User: The target is a chalcone isomerase domain-containing protein from Devosia.

Target sequence: MSMVRGLLALMVIVGAGYMPAWAQEDAVGVPGPVVYDGTSFELAWTTHPTETFYKQEYVPEGQTVERYDEMFMVDVLTEGPTPDAAAQSIVESLGERKGTDPVVNFQVMKNEATGEVLLDFLLSSDEGGTLIVEWNAYRYVPVGDGVAMFGISRRGYDDGAADLLMALKDWRMGAIEELAGMELPEIVVE

Starting binder: MDYEILESDDDGFDEDETFKRFLDELGDGNSDFADSQDIDVEDELQLFGLPRMEKEKILRKKEK

Co-folded model of the target and the binder:
Amino acid sequence: MSMVRGLLALMVIVGAGYMPAWAQEDAVGVPGPVVYDGTSFELAWTTHPTETFYKQEYVPEGQTVERYDEMFMVDVLTEGPTPDAAAQSIVESLGERKGTDPVVNFQVMKNEATGEVLLDFLLSSDEGGTLIVEWNAYRYVPVGDGVAMFGISRRGYDDGAADLLMALKDWRMGAIEELAGMELPEIVVE
Amino acid sequence: MDYEILESDDDGFDEDETFKRFLDELGDGNSDFADSQDIDVEDELQLFGLPRMEKEKILRKKEK
Repeated sequence: MSMVRGLLALMVIVGAGYMPAWAQEDAVGVPGPVVYDGTSFELAWTTHPTETFYKQEYVPEGQTVERYDEMFMVDVLTEGPTPDAAAQSIVESLGERKGTDPVVNFQVMKNEATGEVLLDFLLSSDEGGTLIVEWNAYRYVPVGDGVAMFGISRRGYDDGAADLLMALKDWRMGAIEELAGMELPEIVVE
Repeated sequence: MDYEILESDDDGFDEDETFKRFLDELGDGNSDFADSQDIDVEDELQLFGLPRMEKEKILRKKEK
């Protein structure tokens, strides 16, 4: 009866040392958690691939950037296109994808008062025999001479991918409205 | 409303028809769902302008 207790002690030792410090360090003023539609997202991965480009990915507790049901993102270009131009780059990518991806669908929306653009879209993939369908919404916001993208992704794997498509009409508009009305954190870089 | 639609690829988007196409692609065994590009990470505009599903493949390959 007492042997079960030893396993719990080993699990505590594992928790603190497995995430690289650089993968969890905020560089854009958004350390997390980020709350979207009642779900809390913890900073899980960061990268700074060029002098002007920062990317941060946030997932709910118990999920990873390699396998998640939901992800929140903050991508920043410190010098870059307008929100309109940024969204159109995604649309062009989706247009090229339509030849091989039957799921692709998108909408582009603009707030003329703020200059913000919101794009929502679907895409799918087959990653090593795992089918994925993903819904995304990207809210582009002018930031100084650049642009920030605040994004939410929801995905389903295998049978869950089909489930996502069947349920989409029930929540898609509400999820867009939640991102559109979200009070965004201030972007601070450098 | 604060946002106005600028562009949509299908004003009559039908989840049921999309689901059927998705299943048909699976059933044929002729699947091209996964689509990735080898893009030089130094082109930040091109990278920023990709969906996360595409750009993460590039960013995860930074060790190559």

All structures and binding outcomes here are predictions from modeled complexes, not measurements. What happens if the binder's tyrosine 3 goes to lysine and arginine 52 to valine?

Reply: Predicted binding is reduced. In the starting design, our reference, Tyr3 lies against target Met109, Leu118 and their neighbors, while Arg52 forms a salt bridge with target Glu57 and hydrogen bonds to Val65 and Tyr68. The mutant cannot be placed reliably, and either loss could be responsible.

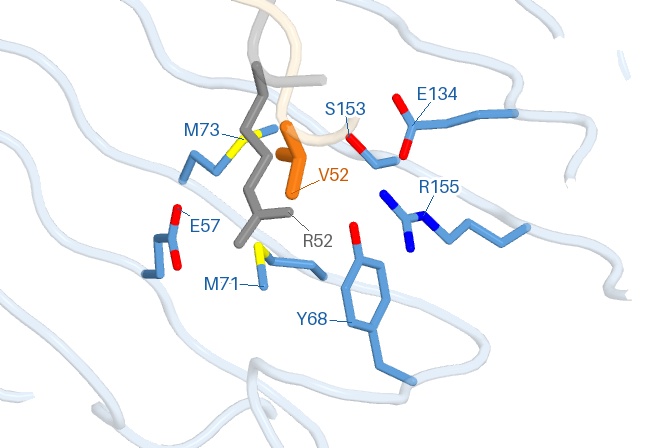
Arginine 52 to valine near target Glu57, Tyr68 and Met71, with the old side chain gray, the new one orange and target residues blue. Here and below, any dashes link polar atoms that lie close in one sampled model; a bond that most other predictions lack is treated as absent in the text.

User: What about glutamate 4 to tyrosine?

Reply: Predicted binding is unchanged. Tyrosine adds contacts with target Lys110 and Glu112, but this strand position probably matters most for its backbone hydrogen bond to Lys110, which both residues make.

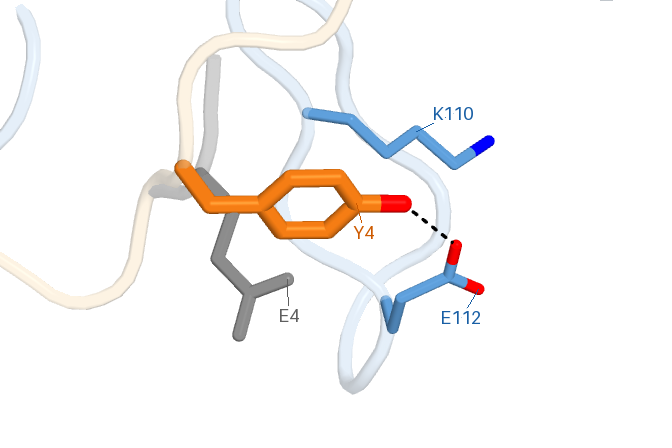
Glutamate 4 to tyrosine beside target Lys110 and Glu112.

User: Tyrosine 3 to leucine, leucine 6 to phenylalanine and glutamate 25 to aspartate?

Reply: This mutant ranks about level with the reference. Leu3 retains only target Met109 and Ala180 from tyrosine's broad footprint, Phe6 preserves the backbone bond to target Val108, and Asp25 still touches target Pro102. A smaller hydrophobic residue seems adequate at position 3, at least in this combination.

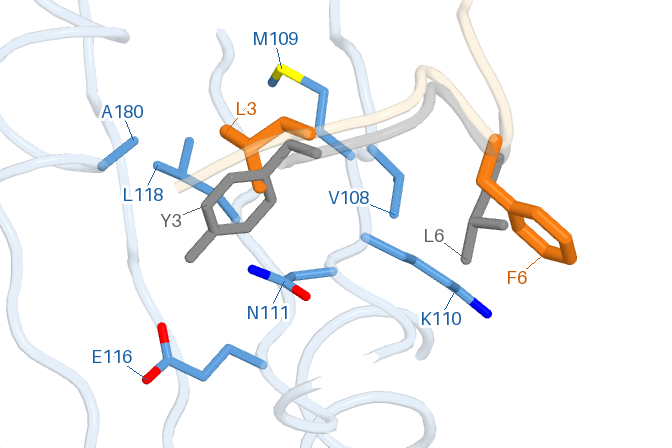
Tyrosine 3 to leucine and leucine 6 to phenylalanine around target Val108, Met109 and Ala180.

User: And leucine 50 to glycine?

Reply: The change is predicted to impair binding, and the model no longer settles on a pose. Leu50 only grazes target Ile90 and Ser93, so its contacts do not explain this. Flexible glycine may loosen the loop that positions the binder's Pro51 and Arg52.

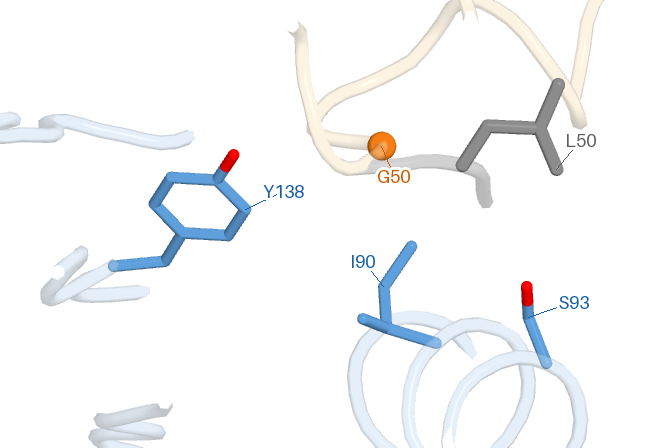
Leucine 50 to glycine near target Ile90 and Ser93.

User: How does alanine 34 to leucine fare?

Reply: Predicted affinity stays about the same. Alanine has no lasting target contact, whereas leucine reaches target Ser125 and Asp126. These polar residues probably offer little to a hydrophobic side chain.

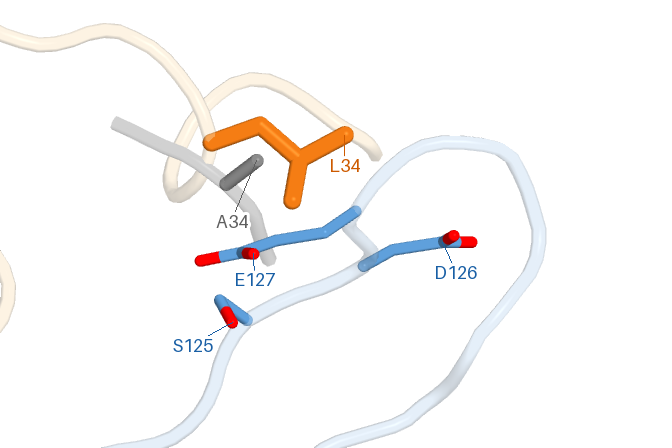
Alanine 34 to leucine beside target Ser125 and Asp126.

User: Phenylalanine 33 to threonine, with arginine 60 to valine?

Reply: The predicted effect is negative, with no dependable pose. In the reference, Phe33 rests on target Pro102 and Leu131, and Arg60 lies against target Trp45 while pairing with Glu57. Shorter side chains probably cannot replace these interactions, though the two losses cannot be separated.

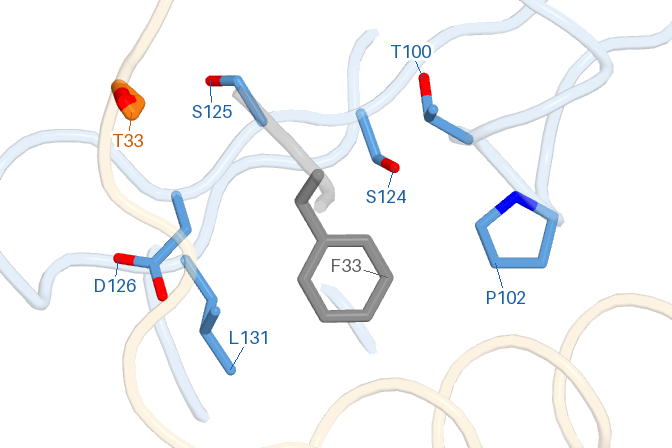
Phenylalanine 33 to threonine near target Pro102 and Leu131, with the mutant laid onto the reference pose.

User: Serine 8 to histidine and proline 51 to glutamine?

Reply: The mutant ranks lower, and its placement is uncertain. Ser8 hardly meets the target, but Pro51 sits against target Ile90, Phe121 and Leu123. Putting a polar amide on that hydrophobic patch is a plausible cause, although histidine could also contribute.

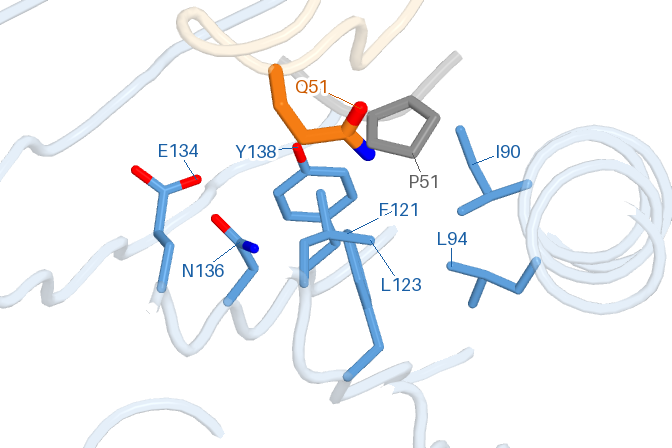
Proline 51 to glutamine among target Ile90, Phe121 and Leu123.

User: Aspartate 2 to histidine, isoleucine 5 to alanine and phenylalanine 19 to tyrosine?

Reply: The predicted effect is neutral. Positions 2 and 5 only brush the target before and after. Tyr19 covers target Ala162 and Met166 as phenylalanine does, suggesting room for the extra hydroxyl.

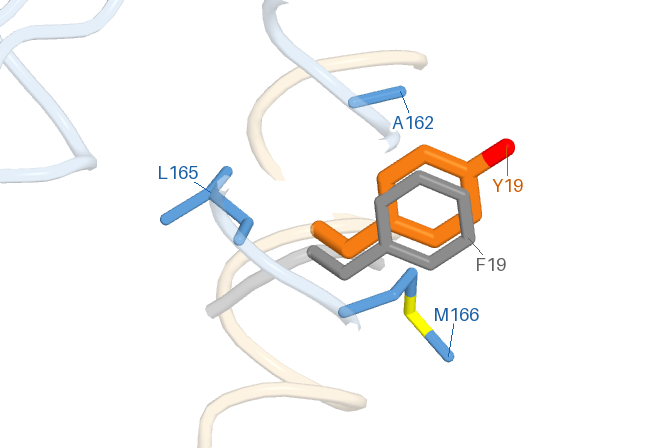
Phenylalanine 19 to tyrosine against target Ala162 and Met166.

User: What about arginine 52 to glutamine and glutamate 56 to glycine?

Reply: Predicted binding is improved, and this becomes the reference. Gln52 gives up arginine's salt bridge but hydrogen bonds to target Lys55 and Glu57, still contacting Met71 and Met73. The pair removes two like-charge encounters: binder Arg52 with target Arg155, and binder Glu56 with target Glu127. The binder's Lys57 also gains a salt bridge to Glu127. Reduced repulsion is a reasonable explanation, though neither change can take sole credit.

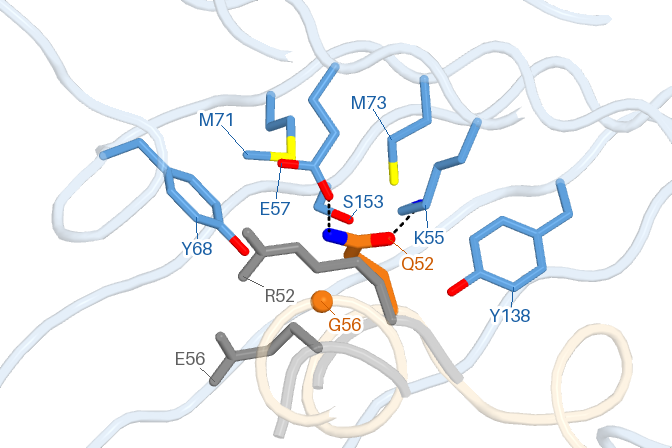
Arginine 52 to glutamine and glutamate 56 to glycine, with target Lys55, Glu57, Met71 and Met73.

User: Phenylalanine 33 to glutamine and arginine 60 to isoleucine?

Reply: Predicted affinity is much lower, and no reliable pose emerges. Again the binder loses both the ring against target Pro102 and Leu131 and the positive charge beside target Glu57. At least one of these positions appears important.

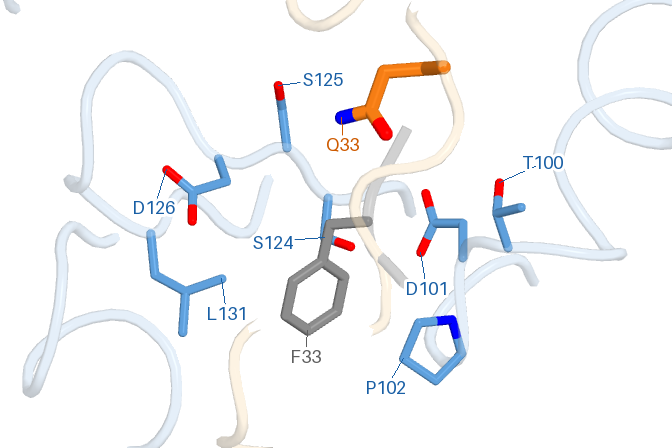
Phenylalanine 33 to glutamine near target Pro102 and Leu131, with the mutant superimposed on the reference pose.

User: Phenylalanine 22 to asparagine, leucine 26 to isoleucine and leucine 45 to valine?

Reply: Predicted binding holds steady. Asn22 abandons phenylalanine's contacts with target Leu131, Val133 and Leu165 but hydrogen bonds to the backbone of Pro102. Ile26 now leans on target Val103 and Leu131, perhaps compensating, while Val45 has less contact with target Pro81.

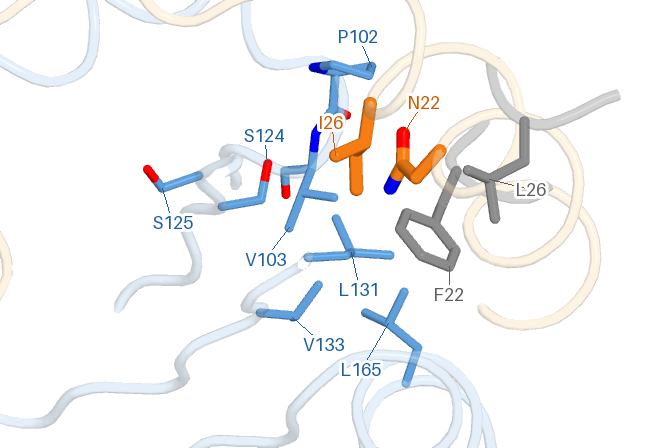
Phenylalanine 22 to asparagine and leucine 26 to isoleucine near target Pro102, Val103 and Leu131.

User: Leucine 50 to asparagine, with glutamate 54 to leucine?

Reply: This ranks far lower and has no trustworthy pose. Leucine cannot reproduce the salt bridge from Glu54 to target Arg97, and position 50 has already proved sensitive to losing its leucine. Both changes may contribute.

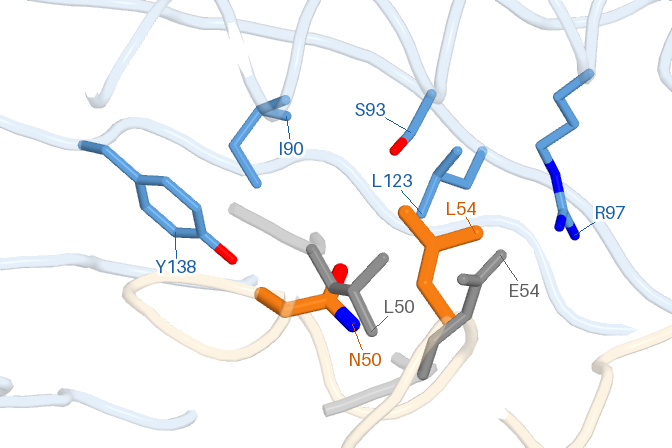
Leucine 50 to asparagine and glutamate 54 to leucine near target Ile90, Ser93 and Arg97.

User: And lysine 55 to alanine?

Reply: There is no clear shift in predicted affinity. The binder's Lys55 pairs with target Asp75 but also sits near the target's own Lys55. Alanine removes both attraction and repulsion, which may roughly cancel.

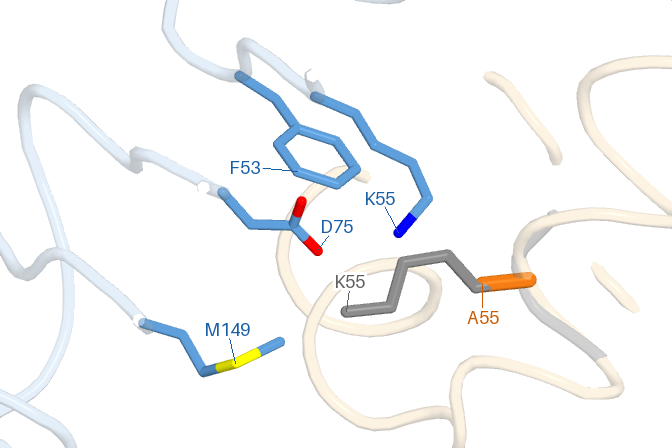
Binder lysine 55 to alanine beside target Lys55 and Asp75.

User: Glutamate 7 to tyrosine and glutamate 44 to glutamine?

Reply: The ranking is essentially unchanged. Tyr7 trades a hydrogen bond to target Gln88 for contact with Val91, keeping the backbone bond to Val108. Gln44 reproduces glutamate's contacts, including the hydrogen bond to target Thr52, so the charge seems dispensable there.

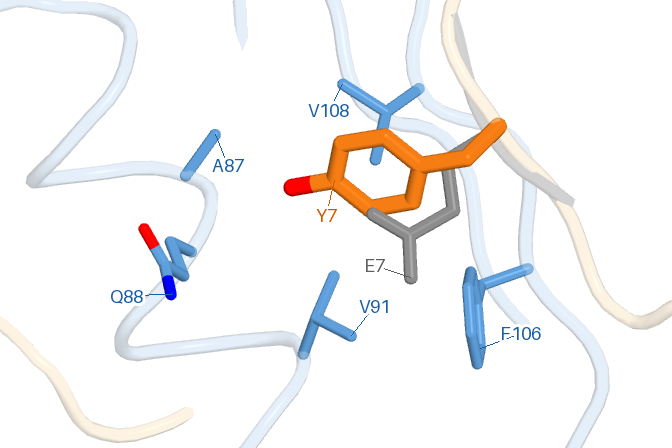
Glutamate 7 to tyrosine near target Gln88, Val91 and Val108.

User: Tyrosine 3 to glutamine, aspartate 16 to glutamate and glycine 49 to histidine?

Reply: Together they are predicted to impair binding. Gln3 only skims the surface tyrosine covers and loses hydrogen bonds to target Glu116 and Arg139. Glu16 loses aspartate's salt bridge to target Lys169, and His49 swaps a backbone bond to target Ser93 for contact with Ser89. Given leucine's earlier showing, lost hydrophobic contact at position 3 is one possible cause.

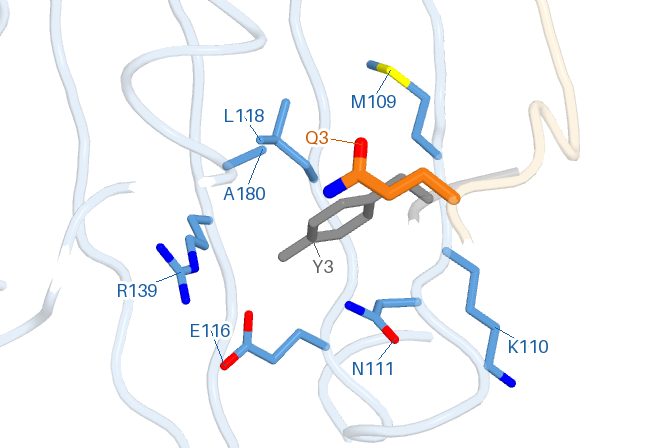
Tyrosine 3 to glutamine near target Met109, Glu116 and Arg139.

User: What does glutamate 25 to alanine do?

Reply: Predicted affinity is higher, making this the new reference. Both residues touch target Pro102, and the binder's Arg21 gains a hydrogen bond to the backbone of target Val104. Alanine favors helices and avoids placing a charge against proline's nonpolar ring. That could explain the gain, and fits the lack of one in the mutant carrying Asp25.

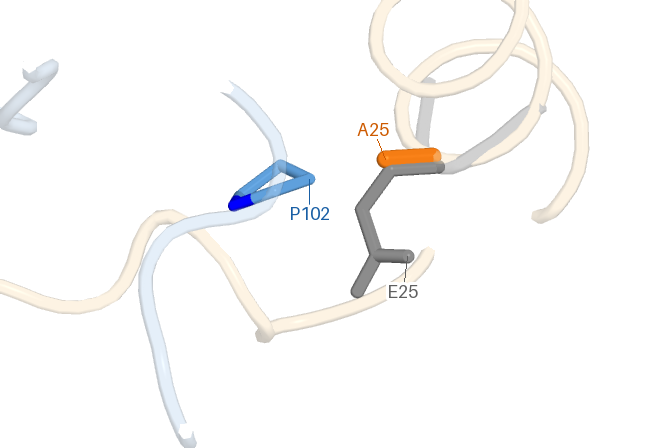
Glutamate 25 to alanine against target Pro102.

User: Leucine 6 to valine and aspartate 32 to phenylalanine?

Reply: The predicted effect is positive, and both changes join the reference. Val6 keeps leucine's contacts with target Val108 and Lys110, and its branched shape suits a strand. Where Asp32 makes only glancing contact, Phe32 settles against target Pro102 and Leu131, and neighboring Phe33 gains a backbone bond to target Thr100. Better hydrophobic coverage may help, though valine's share is unknown.

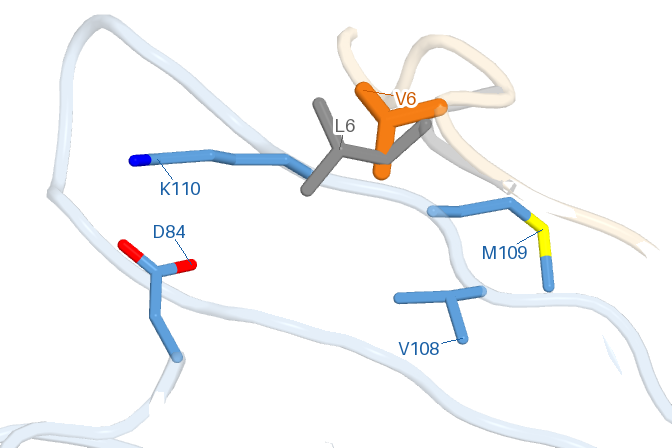
Leucine 6 to valine beside target Val108 and Lys110.

User: Glutamate 4 to aspartate, glutamate 17 to alanine and leucine 45 to glutamate?

Reply: This mutant ranks higher and becomes the reference. Asp4 keeps the backbone bond to target Lys110, position 17 still has no persistent target contact, and Glu45 touches target Pro81 as leucine does. The contacts do not account for the gain.

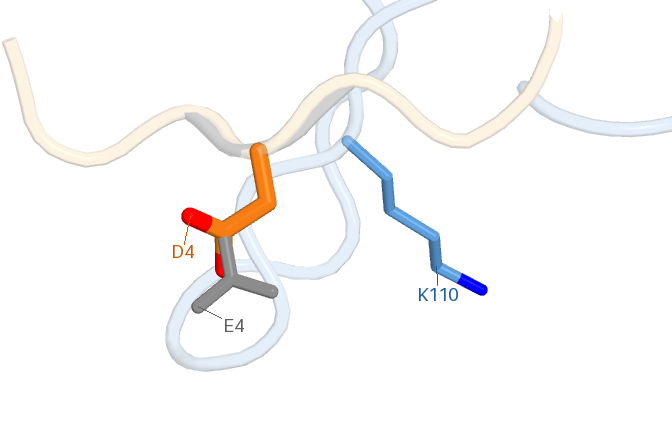
Glutamate 4 to aspartate beside target Lys110.

User: Which design is best overall, and what does this target want?

Reply: The best is that last reference, which ranks far above the start and has a confidently modeled interface. It carries Asp4, Val6, Ala17, Ala25, Phe32, Glu45, Gln52 and Gly56.

Its sequence is: MDYDIVESDDDGFDEDATFKRFLDALGDGNSFFADSQDIDVEDEEQLFGLPQMEKGKILRKKEK

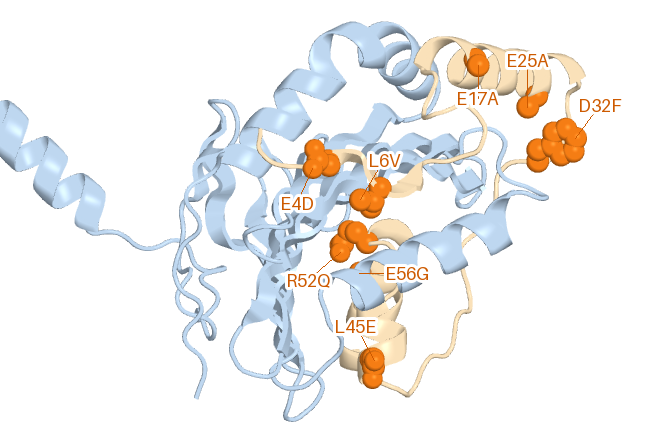
The final complex, with the target pale blue, the binder pale orange and side chains differing from the start as orange spheres.

The predictions favor a binder whose positions 4, 6, 7 and 9 pair through their backbone with target Lys110, Val108 and Phe106. Side chains at 4, 6 and 7 can vary, while position 3 seems to prefer tyrosine or leucine to a polar residue.

Around target Pro102 and Leu131, they favor nonpolar residues, with alanine at 25 and phenylalanine at 32 and 33. Binder Phe13, Phe19, Phe22 and Phe48 supply further hydrophobic contact, although 13 and 48 are untested and 22 tolerates asparagine alongside other changes.

Further along the binder, they favor keeping Leu50 and Pro51, a neutral hydrogen-bonding glutamine at 52, and the salt bridges from Glu54, Lys57 and Arg60 to target Arg97, Glu127 and Glu57, respectively. Much of this evidence comes from combined changes.

The predictions argue against glycine at 50, replacing Phe33 and Arg60 together, and probably like charges facing target Arg155 or Glu127. Extra contacts alone, as at positions 4 and 34, bring no predicted gain.